The target was a bacterial helicase-related protein, possibly a single domain of it.

Target sequence: QVHGVDRPEIRLVVHRHESEAEKRAAVVDEARAWTAPGLVYVATRRDTERYAEEIAAEGRRVAAYHAGLKTSERRAVHDRWRAGELDVVVATSAFGMGIDKPDVRFVVHADVPESVDAYYQEVGRAGRDGDVGLATMHYRAEDLGLRRFFASGSPRPATLRAVFDAV

Starting minibinder sequence: MRRARLTPERLARASPSMIRAATMYEILYQAGKEVGIPIPNVVEFGSSPEGVARLFRRFRRAFDAIEEARRRREQ

Backbone model:
Amino acid sequence: QVHGVDRPEIRLVVHRHESEAEKRAAVVDEARAWTAPGLVYVATRRDTERYAEEIAAEGRRVAAYHAGLKTSERRAVHDRWRAGELDVVVATSAFGMGIDKPDVRFVVHADVPESVDAYYQEVGRAGRDGDVGLATMHYRAEDLGLRRFFASGSPRPATLRAVFDAV
Amino acid sequence: MRRARLTPERLARASPSMIRAATMYEILYQAGKEVGIPIPNVVEFGSSPEGVARLFRRFRRAFDAIEEARRRREQ
Repeated sequence: QVHGVDRPEIRLVVHRHESEAEKRAAVVDEARAWTAPGLVYVATRRDTERYAEEIAAEGRRVAAYHAGLKTSERRAVHDRWRAGELDVVVATSAFGMGIDKPDVRFVVHADVPESVDAYYQEVGRAGRDGDVGLATMHYRAEDLGLRRFFASGSPRPATLRAVFDAV
Repeated sequence: MRRARLTPERLARASPSMIRAATMYEILYQAGKEVGIPIPNVVEFGSSPEGVARLFRRFRRAFDAIEEARRRREQ
């Protein structure tokens, strides 16, 4: 059985990287390439601040958003976002804005989301005005936790087939 | 810290999703590398049920090609 987000206006892309530095550069480059508003989801509070700084370096209006901010700071980010005063918000998955902003053009995940539900909720914030939205997940193999899966050699063919058959 | 410990059994039971698709893609990428079948490092698929189904059929065909290549190497 196969399920998607059932939003044909959202294009879903997965981009594999060999290193953390390569992944980080690609995320920053993608977020800076747009002239329309977008979201970047990251795993840690420290990464929200780091990515926000890097994306903002050339004049983008960027804010970090995570549970470590004061309530007033989170409200200010939300208000600026809704008002069109931010180009990019960089957030953890704890970002609980009930976003009804219609013109979000991209959603980038810089890490593999913790849950399927969180991923689809976050992706679904793109393209609510009916125009195309792009959702890109950037990952390294280490982000998927597959290191032990391959550590003693390739899985047996029957095991691999079971993985594909469960779709 | 994230503890994404995926075993083949857990992955086989996971619901279909982008996370599952990315994991299957990584498995294909590594298996293709072993047998010299190039797998691109960017994959796009649609968000509709039909688009996701097409992607999984592409993944299945790639897996079958890799398995065929393995069998030929054993001869």

Every structure and binding outcome described here came from computation, not from experiment.

The first round made the binder substitution R70→L, and the predicted effect was positive. In the binder's second helix, R70 had only grazed target L160, whereas leucine packed against target P157, a nonpolar surface that probably suited it better. The pose shifted: binder T23 and I27 left target L146 and F149 for V167 and V163, and binder E74 also reached P157. This design became the current lead.

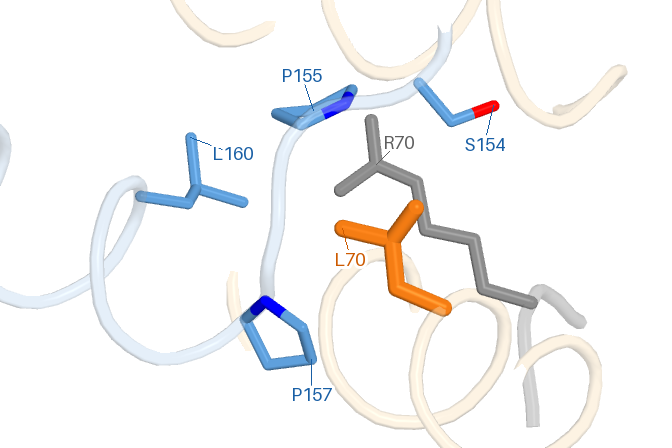
R70→L near target S154, P155, P157 and L160, with the old side chain gray, the new one orange and target residues blue. In every panel, a dashed line is a polar contact in that particular model; the text follows the consensus of the predictions, so the two can differ.

N41→H came next, with a negative predicted effect. This loop residue, just before the binder's strand, kept its backbone hydrogen bond to target R16. Farther away, binder T23 slipped from target V167 back to L146, and binder Y25 lost target V14. Any cost seemed indirect, and N41 stayed.

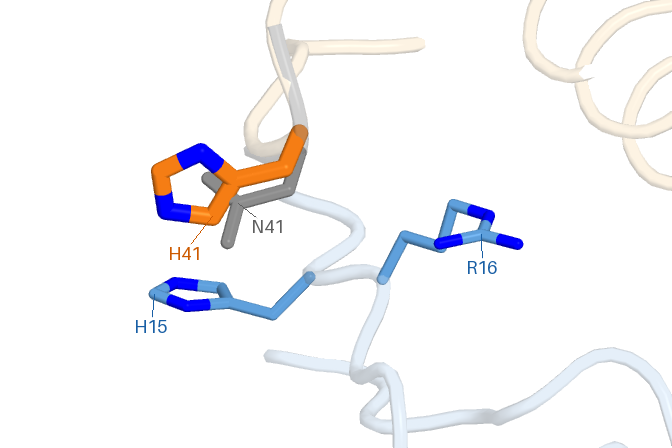
N41→H beside target H15 and R16.

Pairing Q30→T with E74→F was also predicted to have a negative effect. Q30, in the first helix, had rested on target F150, and E74, in the second, on target P157. The variant could not be placed reliably on the target. Threonine is shorter and less favorable in helices, and phenylalanine is bulky, but neither could be singled out.

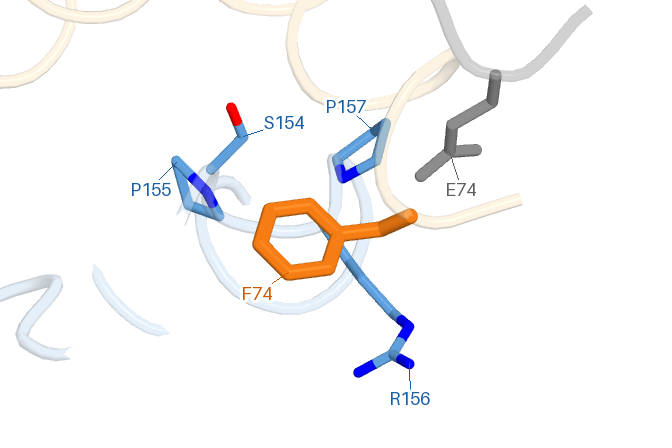
E74→F near target S154, P155, R156 and P157.

For S17→R, L28→F and E67→D together, the prediction was negative. In the first helix, S17 had brushed target Y120 and L28 had packed on target F164. In the second, E67 had touched target P157 and formed a salt bridge with R161. No dependable pose emerged. Crowding from the larger side chains and the shorter reach of aspartate were both plausible causes.

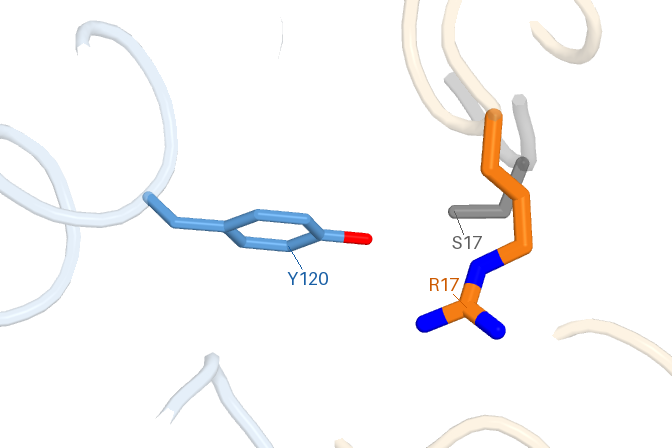
S17→R beside target Y120.

G46→F had a strongly negative predicted effect. G46 lay at the end of the binder strand that paired with the target's strand, making only slight contact with target L12. With phenylalanine there, the binder's position became uncertain, suggesting that the site needed glycine's small size or backbone freedom.

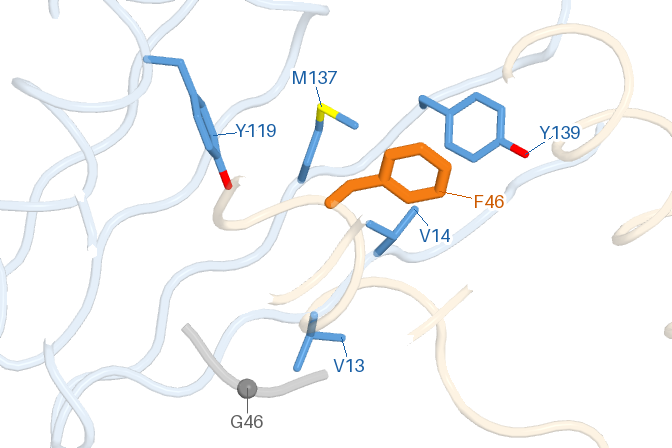
G46→F among target V13, V14, Y119, M137 and Y139.

The predicted effect of V43→L, in the same strand, was negative. V43 had hydrogen-bonded to target V14, backbone to backbone, and the leucine variant gave no trustworthy pose. Valine branches close to the backbone and favors strands, so even this conservative substitution may have unsettled the pairing.

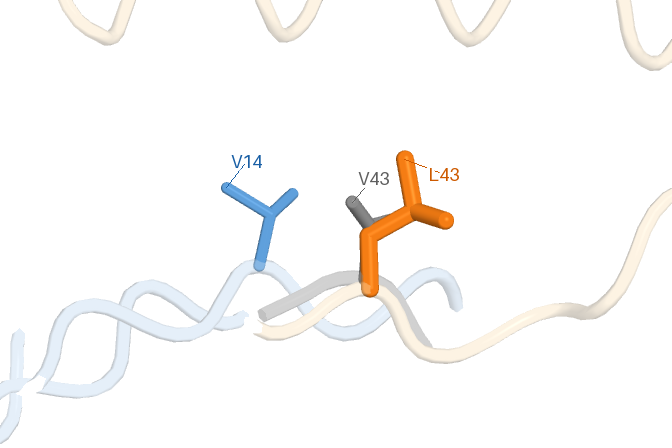
V43→L beside target V14.

The round combining A4→S and R73→S came out negative in the prediction. Position 4, in the binder's opening loop, had no consistent target contact before or after. R73, in the second helix, had skimmed target S154, which serine did not. Such marginal contacts left the result unexplained, and both substitutions were dropped.

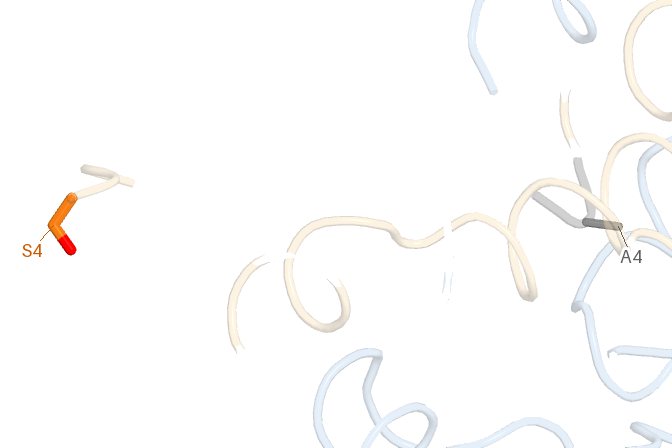
A4→S, with no target residue near enough to be drawn.

With I27→E, the predicted effect was negative. From the first helix, isoleucine had packed on target V163, but glutamate lay against target F149 and F150 in a shifted pose. Binder M24 took up V163, while binder R20 and T23 lost their packing on target V167 and binder F45 lost its packing on L12. A carboxylate was probably a poor match for these hydrophobic surroundings.

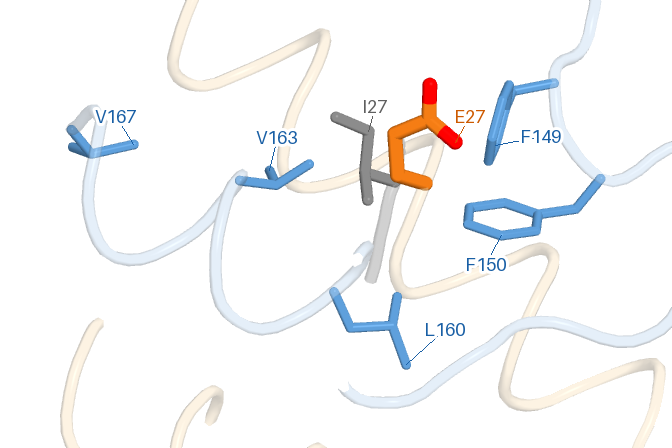
I27→E among target F149, F150, L160, V163 and V167.

G46→P gave a negative predicted effect. Like glycine, proline only grazed target L12, but the binder moved. Its E44 lost packing on target R11, its S47 lost a hydrogen bond to the backbone of target R7, and its T23 traded V167 for L146. Proline adds bulk and restricts the backbone, so this result, like the one for phenylalanine, argued for keeping glycine.

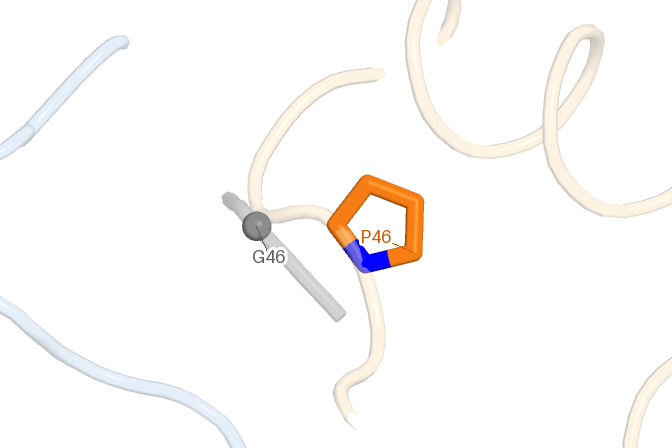
G46→P, shown without target residues because none lay close enough.

Together, E26→Q and N41→Q were predicted to have a negative effect. E26, in the first helix, had sat among target R16, Y139, A141, L144 and L146. Glutamine kept the hydrogen bond to Y139 and most of the packing, but lost the contact and salt bridge with R16. Binder Q41 added hydrogen bonds to target E22 and the R16 backbone, and the pose shifted. The missing charge pair was a reasonable suspect, though it was not tested alone.

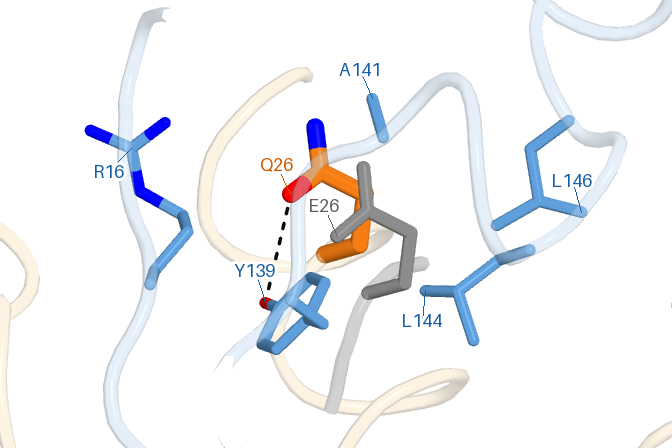
E26→Q among target R16, Y139, A141, L144 and L146.

For R10→K with E44→Q, the predicted effect was positive. Position 10, in the first helix, had no lasting target contact in either form. In the strand, Q44 still packed on target R11 and V13 but gave up the salt bridge to R11. As the pose adjusted, binder S17 hydrogen-bonded to the backbone of target H3, binder A22 took Y25's place on target Y139, and binder I27 reached target F164. That repacking may have mattered more than either side chain. Both substitutions entered the current lead.

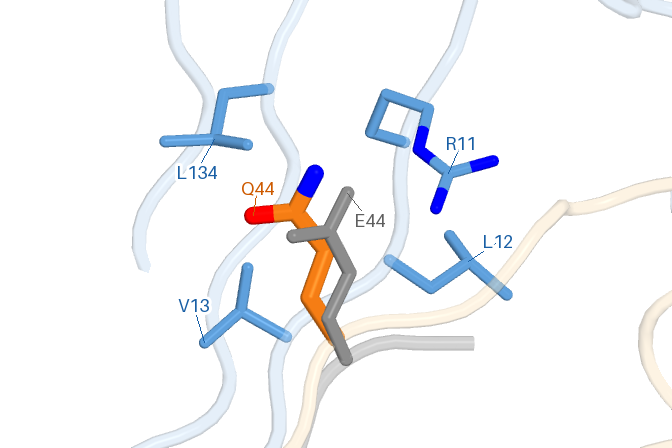
E44→Q near target R11, L12, V13 and L134.

A53→L produced a large negative predicted effect. This alanine in the second helix had packed on target V2, yet the larger leucine held no stable contact. The binder shifted, its P16 leaving target V116 and its S17 and R20 losing hydrogen bonds to the backbone of target H3 and V167. Leucine may not have fitted the space, and new packing around target Y139, L144 and L146 apparently did not compensate.

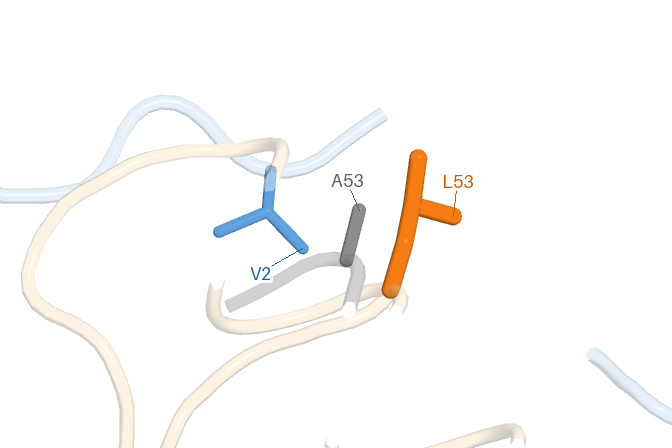
A53→L beside target V2.

The next round joined A12→R and Y29→H, both in the first helix, and the prediction was positive. A12 had been in faint contact with target A166, while arginine found no regular partner. Histidine packed on target R16, as tyrosine had. Binder Y25 now also met R16, and binder K33 formed a salt bridge with target E18, though it came near the like charge of R16. Neither substitution clearly explained the gain, and both were carried forward.

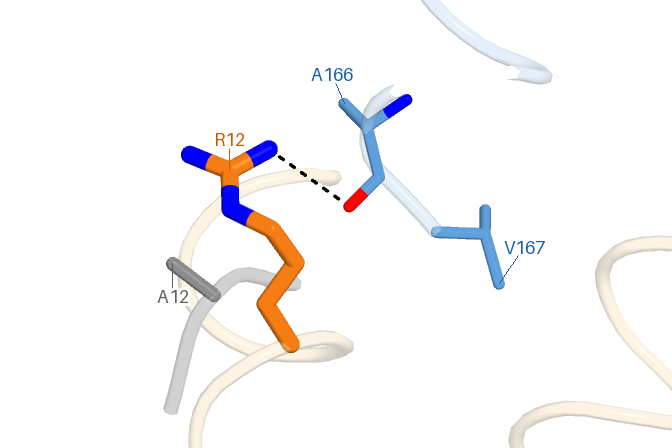
A12→R near target A166 and V167.

T23→P, Y25→L and Q44→E together had a positive predicted effect. In the first helix, P23 kept threonine's packing on target V167, and L25 lay on target Y139, whereas tyrosine had lain on R16. In the strand, E44 restored the salt bridge to target R11. Binder E26 gained target L144 and binder A31 gained L160, although the K33 bridge to target E18 was lost. Nonpolar packing and the recovered charge pair could each have helped, and all three substitutions joined the current lead.

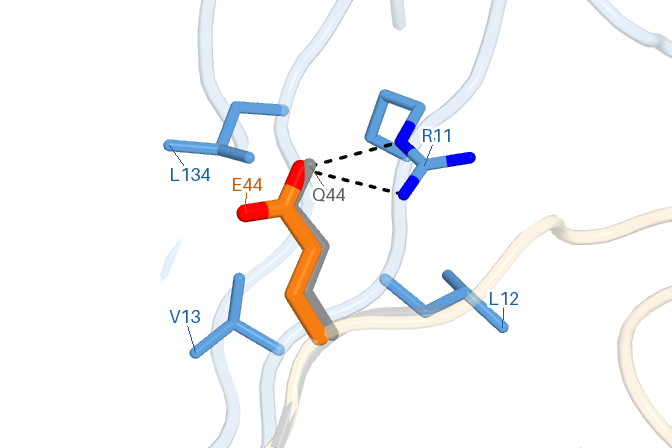
Q44→E near target R11, L12, V13 and L134.

The predicted effect of L6→A, L25→P and F63→L was strongly negative. Loop residue L6 had no persistent target contact at this stage, but L25 had packed on target Y139, and F63, in the second helix, had spanned target L160, R161 and F164. No reliable complex was modelled. Another proline so close to P23 may have distorted the first helix, or leucine may have failed to fill the aromatic ring's place.

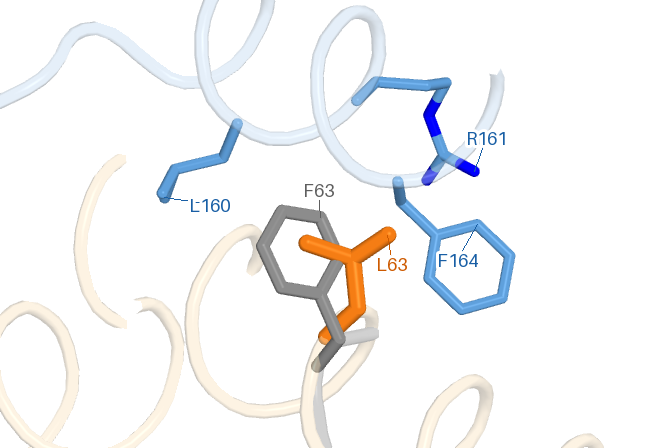
F63→L against target L160, R161 and F164.

H29→K gave a positive predicted effect. Lysine kept the first helix's packing on target R16 despite bringing like charges together, so the local chemistry offered little explanation. The pose changed, however, and the binder's opening loop engaged the target: R5 formed a salt bridge with target D6, while L6 made a backbone hydrogen bond to R7 and packed on E9. These gains may have outweighed binder S47's lost hydrogen bonds to target V5 and R7. The variant became the current lead.

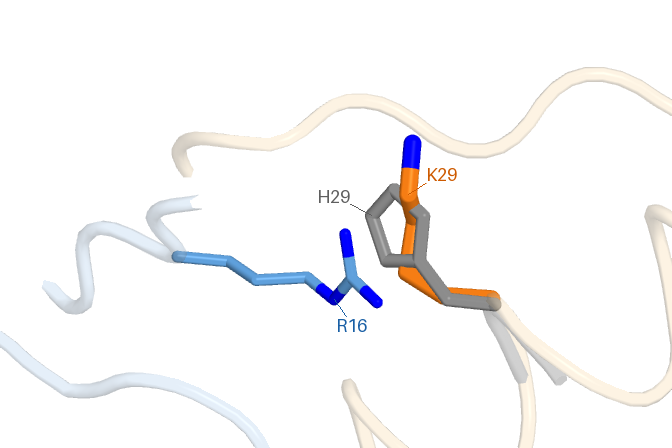
H29→K beside target R16.

Combining R3→K with E26→A had a large negative predicted effect. R3, in the opening loop, had packed on target P8. E26 had supplied the salt bridge to target R16, hydrogen bonding to Y139, and packing on A141, L144 and L146. The variant had no well-defined pose. Removing the glutamate side chain seemed the likelier cause, consistent with the glutamine round, although R3→K could not be excluded.

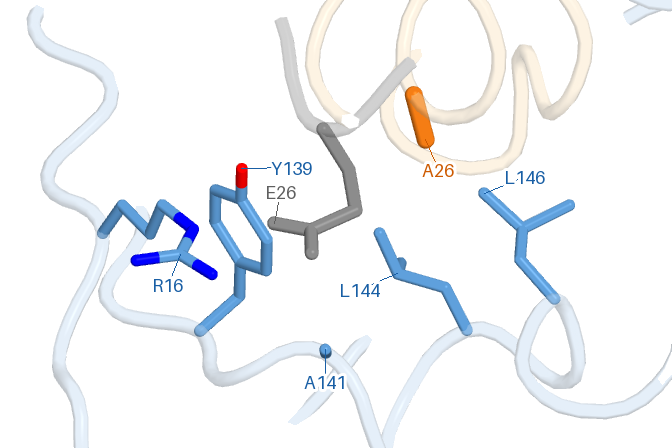
E26→A among target R16, Y139, A141, L144 and L146.

The best design overall was therefore the lead from the H29→K round, with a confidently modelled interface and a predicted standing far above the start. Its net substitutions were R10→K, A12→R, T23→P, Y25→L, Y29→K and R70→L.

Final sequence: MRRARLTPEKLRRASPSMIRAAPMLEILKQAGKEVGIPIPNVVEFGSSPEGVARLFRRFRRAFDAIEEALRRREQ

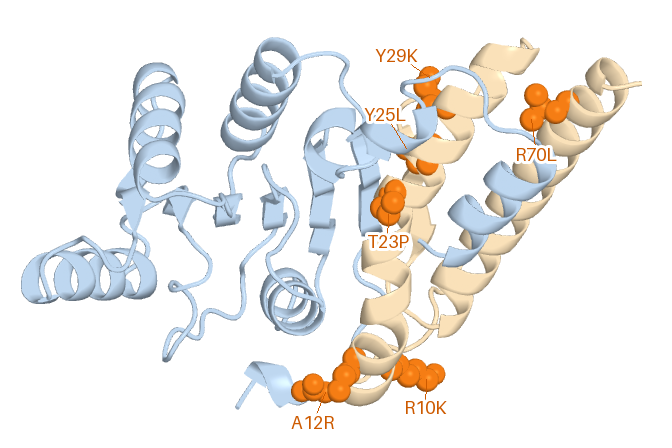
The whole final complex, with the target pale blue, the binder pale orange and side chains that differ from the start as orange spheres.

The predictions favored a binder that paired backbones with target L12, V14 and R16 through its own F45, V43 and N41. Valine at 43, glycine at 46 and a small residue at 53 were preferred. They also favored nonpolar side chains along the helices: binder M18 and I19 on target Y119, L25 on Y139, P23 on V167, and M24, I27, L28 and F63 around F164. Leucine beat arginine at 70, although binder R71 and E74 were the residues on target P157 in the final model.

Acidic binder residues met the target's arginines, with E26 at R16, E44 at R11, and D64 and E67 at R161. E26 looked the most valuable, though it was never changed alone, and the bridge from E44 appeared dispensable. Lysine was favored at 29, in a pose that brought the opening loop against target residues 6 to 10. The predictions argued against a negative charge at 27, bulk or rigidity at 46, leucine at 43 or 53, histidine at 41 and, more tentatively, removing the carboxylate at 26.